The binder covers a broad surface on the ribosomal protein bS18 alanine N-acetyltransferase from Streptococcus. Its two helices lie against target strands that mix greasy and charged side chains, and its long tail runs among the neighbouring loops and helices.

Target sequence: MKMTTLRESDMDYSQEIFSLLTDVYNQSPWTLQQIERDMKLAHTEYLYLIENQKLLGFLAVQDLAGELEITQIAVRKDYQGQGLANQLMNTLSSRSEPVFLEVRESNKAARGLYEKFGFKKVGLRKKYYQNPVEDAVLMAREGQLG

Starting binder, a 64-residue minibinder: MTPYEREALRQARELRRQYSEAIEESSSSRNREILLSMYRRRLERILAFPAMGDPAPQLGANSV

Co-folded model of the target and the binder:
Amino acid sequence: MKMTTLRESDMDYSQEIFSLLTDVYNQSPWTLQQIERDMKLAHTEYLYLIENQKLLGFLAVQDLAGELEITQIAVRKDYQGQGLANQLMNTLSSRSEPVFLEVRESNKAARGLYEKFGFKKVGLRKKYYQNPVEDAVLMAREGQLG
Amino acid sequence: MTPYEREALRQARELRRQYSEAIEESSSSRNREILLSMYRRRLERILAFPAMGDPAPQLGANSV
Repeated sequence: MKMTTLRESDMDYSQEIFSLLTDVYNQSPWTLQQIERDMKLAHTEYLYLIENQKLLGFLAVQDLAGELEITQIAVRKDYQGQGLANQLMNTLSSRSEPVFLEVRESNKAARGLYEKFGFKKVGLRKKYYQNPVEDAVLMAREGQLG
Repeated sequence: MTPYEREALRQARELRRQYSEAIEESSSSRNREILLSMYRRRLERILAFPAMGDPAPQLGANSV
């Protein structure tokens, strides 16, 4: 298996992200305009898995006041099941900040991944998700300085 | 008020309702602090970037 590059990039990958999210979800949960605006936020970081100039996956993290939030993580369908999501999540293992996320209650695979990386449920956001309506589980990985 | 700003206000009200409920249901003061921090971050994003709204993270990667 060829080694993929995990990096921040000076190239604009907004269209590739939109295409990847469309591949994964059959319809991107964020519009291209939403992705473009998120990438322009000064406190937002995008990390990419790239192979032969093709975007295979990405992680979007928002850094506010010493706390991090995972806003998106996705891997192309054809490349799932190969540990790429673990590689993306592992980039946060060197960070000491608290990290937060929200996930569909029914998404057992994603919740299992987050628990592997030290996230725990802290609350529930009722009926947050649509199509279908579903609760969001609020999860946090606490800061690692103690 | 633009349509984006009107929608952002609607989402901010719903956000406050949802997090107030989550905080009230929590028996842990530590979890309540975490929830309040999450609420403030979400609210800041909604208000600072109205076209984004409060989009739900979708994590479609399977690591199995």

All structures here are computed, and every change in binding is a model's judgement of the interface rather than a measurement. Each round edits the best design so far, called the template. Edits always refer to binder residues.

Round 1 tries P55V in the tail, where proline rests on the target's W30 and its backbone hydrogen-bonds to Y128. The edit is predicted to be neutral. Valine keeps the W30 contact but loses the hydrogen bond, which suggests that this bond is dispensable. The starting design remains the template.

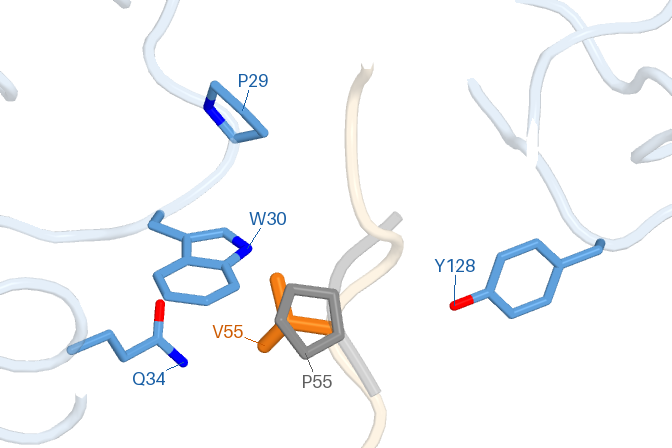
P55V beside the target's P29, W30, Q34 and Y128, with the old side chain gray, the new one orange and target residues blue. Throughout, dashed lines are the polar contacts of just the one model drawn; the text counts only contacts that most of the models share.

Round 2 makes L35V in the second helix, shortening a leucine that lies against the target's V122 and L138. This is expected to hurt, and leucine stays. Valine reaches the same pair, but binder residues 18, 54 and 59 each lose a hydrogen bond to the target. A shorter, beta-branched side chain, less comfortable in a helix, may seat the binder differently.

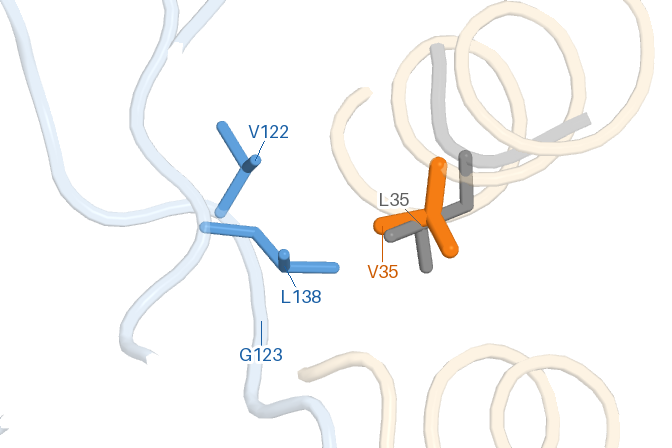
L35V with the target's V122, G123 and L138.

In round 3, L59F enlarges a tail leucine that contacts the target's Q72, I73 and Y114, with backbone hydrogen bonds to Y25 and N107. Predicted binding is about the same, so the template stands. Phenylalanine gives up all of this and only grazes the target's Y129. The tail may have several comparable ways to lie.

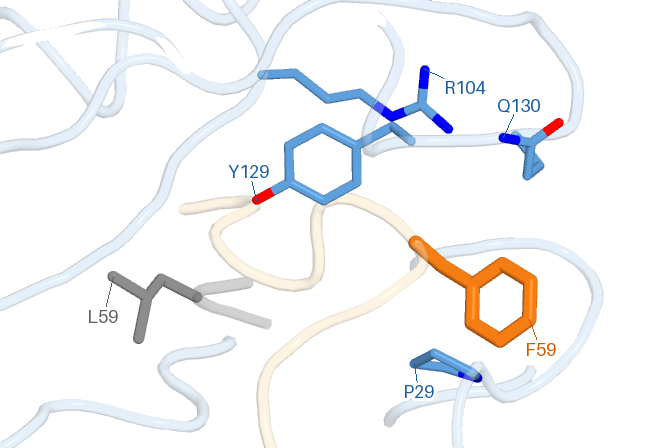
L59F near the target's P29, R104, Y129 and Q130, with the old binder laid onto the new pose.

Round 4 tests N62Y, at a tail residue whose backbone pairs with that of the target's G81. The change is predicted to be neutral and is not kept. Tyrosine leans on the target's K77 instead, perhaps offsetting the hydrogen bonds lost along the tail.

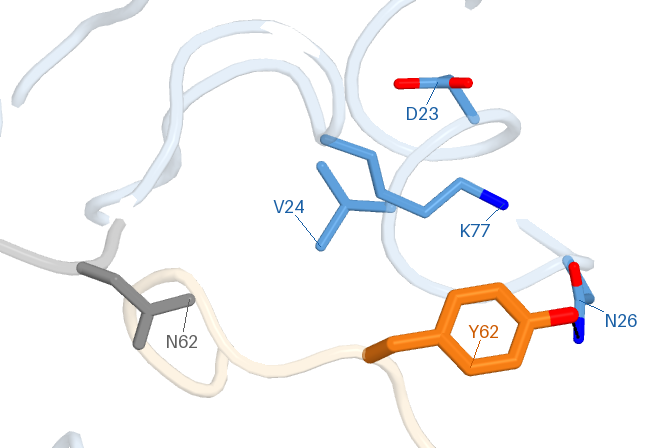
N62Y near the target's D23, V24, N26 and K77, with the old binder laid onto the new pose.

Next door, round 5 makes S63N, where serine only brushes the target's G83, A85, N86 and L113. No real change in binding is expected, and serine stays. Asparagine makes similarly faint contact with the target's G81, so little seems to be at stake.

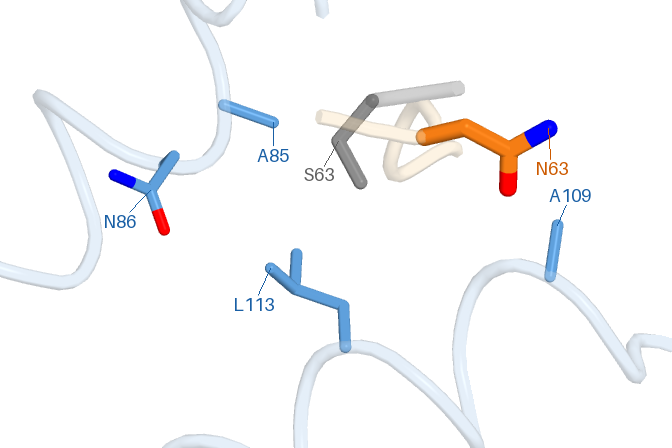
S63N with the target's A85, N86, A109 and L113.

Round 6 brings E21Q to the first helix, removing a charge that forms a salt bridge with the target's K126. This is predicted to be neutral, leaving the template unchanged. Glutamine scarcely meets the lysine, but the binder's E25 also pairs with it, which may make one bridge redundant.

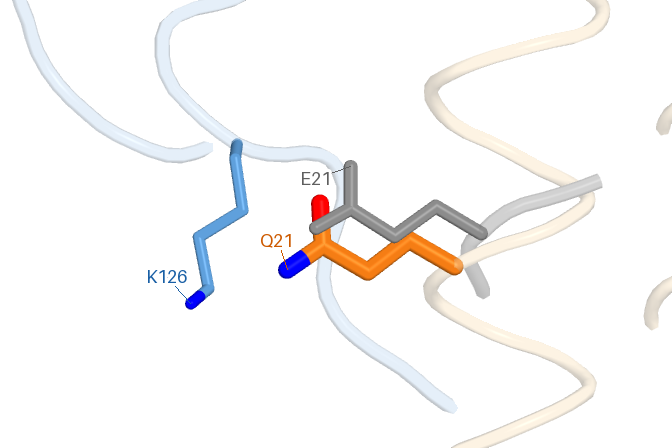
E21Q beside the target's K126.

Round 7 tries R42N in the second helix. Arginine forms salt bridges with the target's E69 and E102, but also sits near the positive R125. The variant is expected to be a stronger binder and becomes the template. Asparagine hydrogen-bonds to the target's E102 and R125, and the pose shifts: the binder's S37 meets the target's F100, while the binder's D54 trades the target's R125 for R37. Removing a bulky positive group beside another probably outweighs the lost bridges. Judge a salt bridge together with its neighbours.

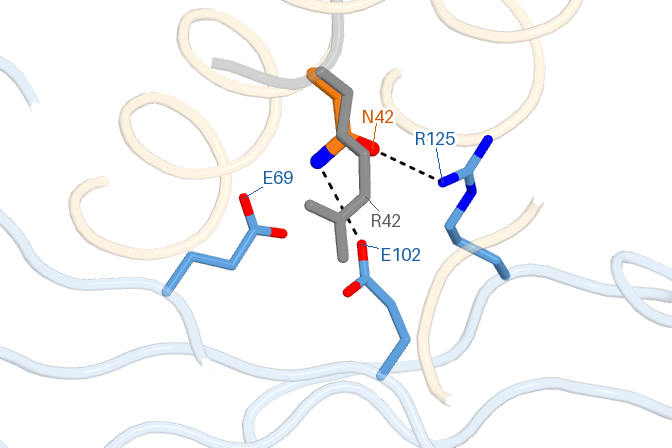
R42N with the target's E69, E102 and R125.

In round 8, A22E replaces a first-helix alanine that hardly reaches the target's L124. The edit is predicted to be deleterious and is dropped. Glutamate contacts the target's G123 and L124 and hydrogen-bonds to the L124 backbone, yet the salt bridges to the target's K126 (from binder E25) and R37 (from binder D54) vanish. Accommodating a larger, charged group may disturb the surrounding fit.

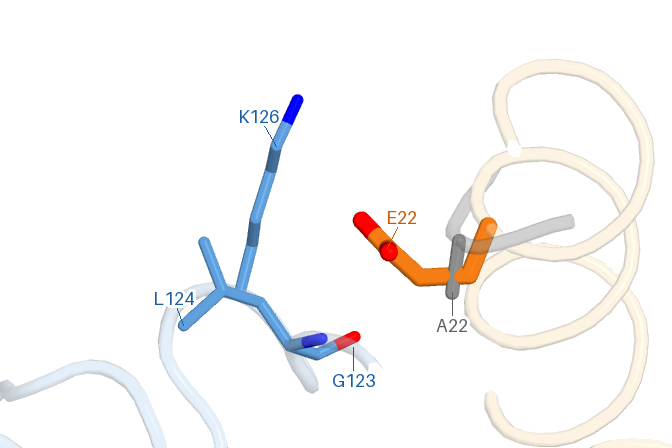
A22E with the target's G123, L124 and K126.

Round 9 combines Q18H and R41M. In the first helix, Q18 lies against the target's R125 and hydrogen-bonds to it and to the K126 backbone. In the second, R41 contacts the target's L64, E67 and F100, forms a salt bridge with E69, and hydrogen-bonds to the backbone of Q62, L64 and E67. Together the edits are expected to help, and both enter the template. Histidine preserves glutamine's contacts and adds the target's Y128. Methionine gives up the polar bonds and nestles against the target's L64, E67, L68, E69 and F100, while the binder's F49 gains the target's D38 and L41. A nonpolar chain plausibly suits this partly greasy patch, but neither edit is tested alone, so the credit cannot be divided.

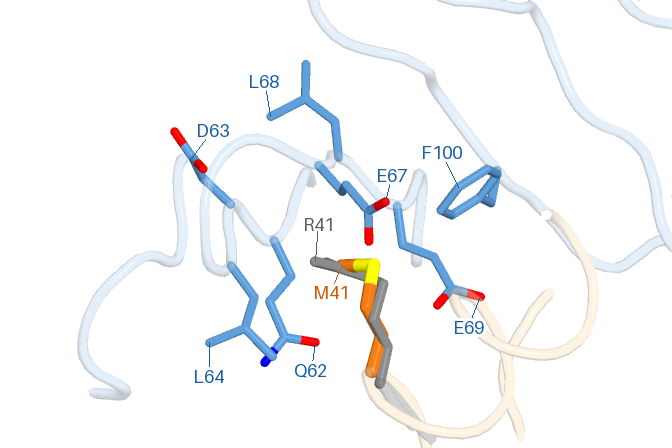
R41M with the target's Q62, D63, L64, E67, L68, E69 and F100.

Round 10 makes G53E, at a tail glycine whose backbone hydrogen-bonds to the target's R37. The prediction is neutral, and glycine stays. Glutamate forms a salt bridge with that arginine, but the binder's M52 loses its hold on it, apparently an even exchange.

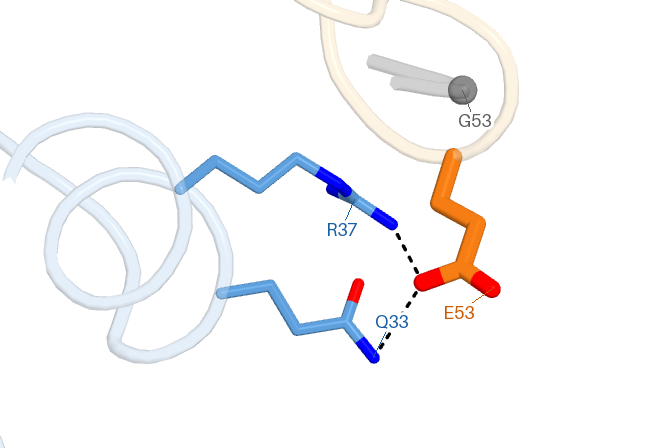
G53E near the target's Q33 and R37, with the old binder laid onto the new pose.

Round 11 tests R30K in the second helix, where arginine forms a salt bridge with the target's E142. Binding is expected to hold steady, and the template is unchanged. Lysine makes the same bridge, as its shared charge would suggest.

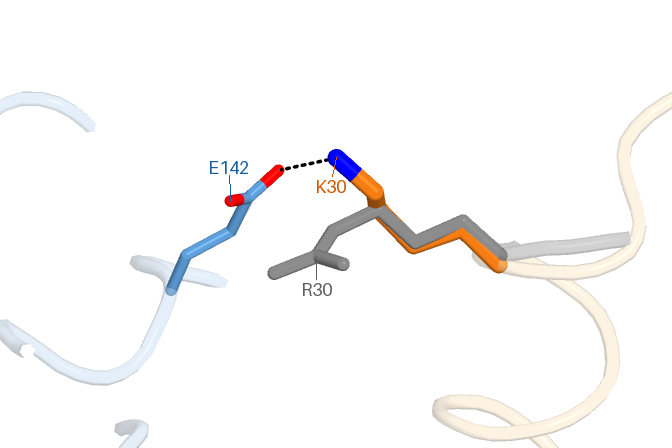
R30K beside the target's E142.

In round 12, V64N alters the binder's terminal valine, which sits among the target's I73, A85, A110 and L113. This is predicted to be neutral and is not adopted. Asparagine only skims the target's Q80, A85 and A109, but the binder's A61 finds backbone hydrogen bonds to the target's E102 and Y114. Rearrangement of the tail may compensate for the lost packing.

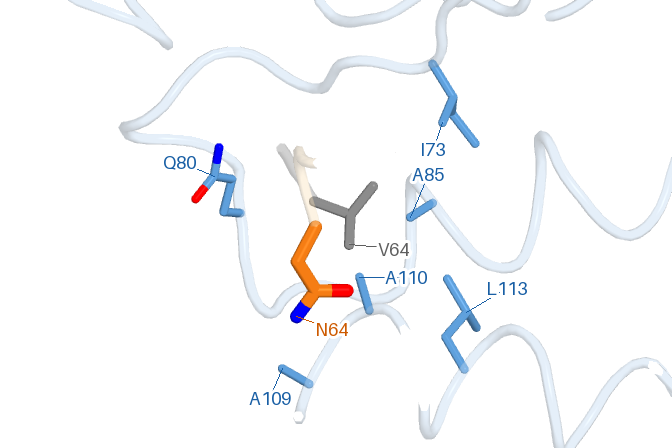
V64N with the target's I73, Q80, A85, A109, A110 and L113.

Round 13 makes N42G, removing a side chain that now hydrogen-bonds to the target's E69 and E102. The variant is expected to bind about as well, and asparagine stays. Glycine has no lasting contact with the target, so the gain in round 7 probably owes more to removing arginine than to asparagine's bonds.

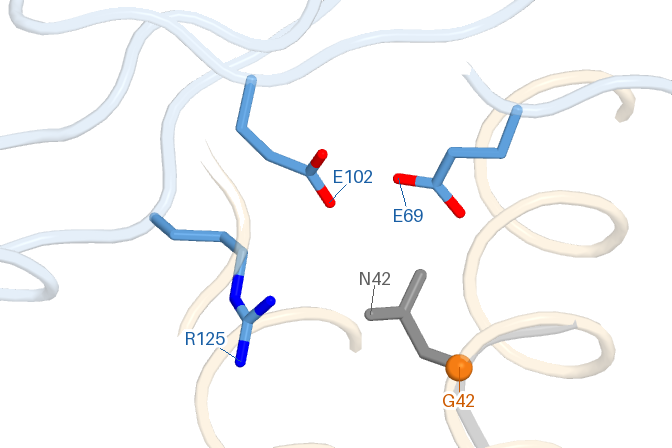
N42G with the target's E69, E102 and R125.

Round 14 revisits P55V, with the proline's backbone now hydrogen-bonded to the target's Q34. Here the edit is predicted to be beneficial, and it joins the template. Valine keeps that bond, while the binder's G53 and D54 switch their polar bonds from the target's R37 to Q33, and the binder's F49 settles against R37. Releasing proline's backbone constraint may permit this adjustment. The same edit was neutral in round 1, so its value appears to depend on the rest of the design.

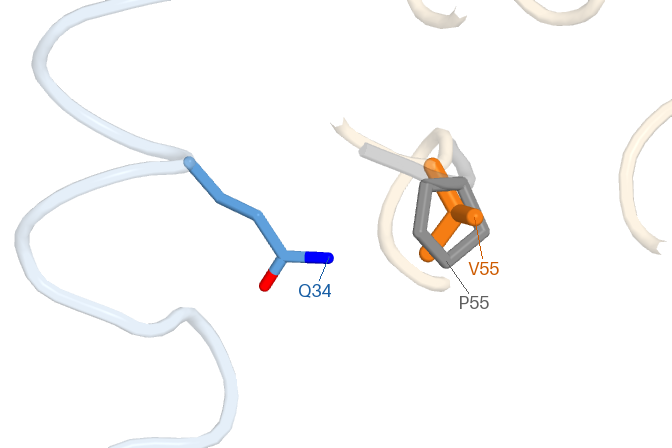
P55V beside the target's Q34.

Round 15 tries R30M, taking away the charge that pairs with the target's E142. The predicted effect is neutral, and arginine is retained. Methionine makes only glancing contact with E142, suggesting that this bridge contributes little.

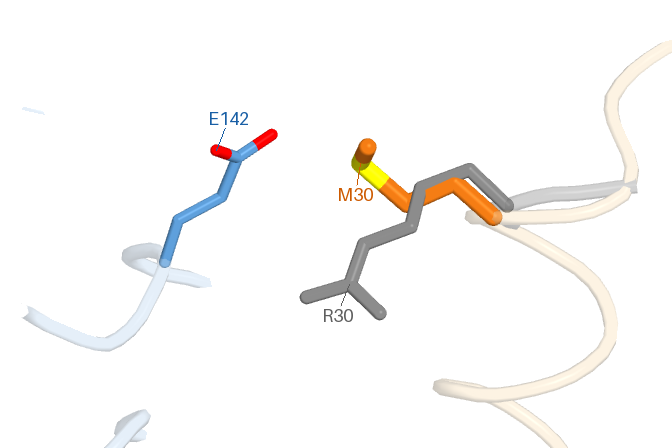
R30M beside the target's E142.

Round 16 tests M41I, where methionine lies against the target's L64, E67, L68, E69 and F100. It is expected neither to help nor to hurt, so methionine stays. Isoleucine keeps the target's L64, L68 and E69, and that smaller nonpolar contact seems sufficient.

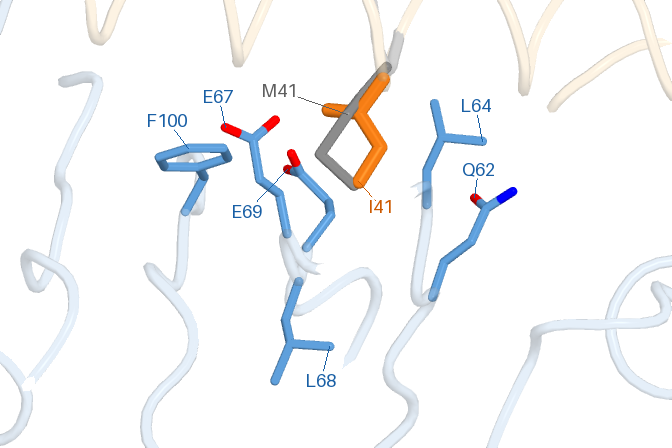
M41I with the target's Q62, L64, E67, L68, E69 and F100.

The best design is the template from round 14, carrying Q18H, R41M, R42N and P55V. It is expected to be a much stronger binder than the start, and its interface is predicted with confidence.

Final sequence: MTPYEREALRQARELRRHYSEAIEESSSSRNREILLSMYRMNLERILAFPAMGDVAPQLGANSV

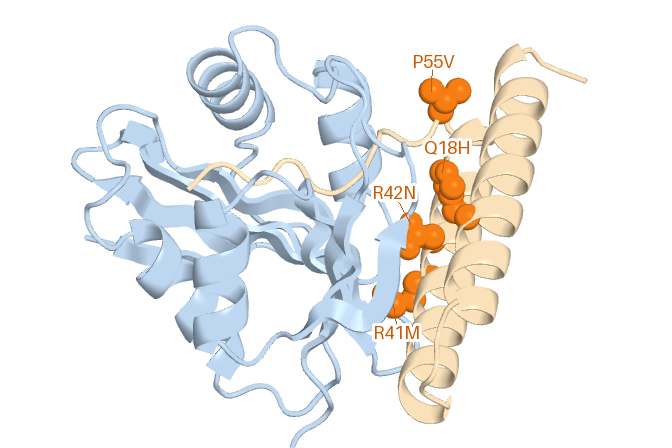
The final complex, with the target pale blue, the binder pale orange and side chains that differ from the start shown as orange spheres.

The predictions favor a nonpolar face on the binder's second helix. Binder residues I34, L35 and M38 cover the target's F100, V122, L138 and A140, and leucine is preferred to valine at 35. Methionine or isoleucine at binder position 41 suits the patch around the target's L64 and L68. Position 42 does better small and uncharged, as asparagine or glycine, than as an arginine near the target's R125. On the first helix, the binder's H18 and Y19 lie against that same R125, though histidine's advantage is seen only alongside M41. Alanine is favored over glutamate at binder position 22.

In the final pose, the predictions favor valine over proline at binder position 55, with the tail hydrogen-bonded, largely through its backbone, to the target's Q33, Q34, Y25, I73 and Y129. The other tail substitutions tried make little predicted difference, as does gaining or losing a salt bridge at binder positions 21, 30 and 53. Avoid crowding like charges, and distrust a new contact that displaces others.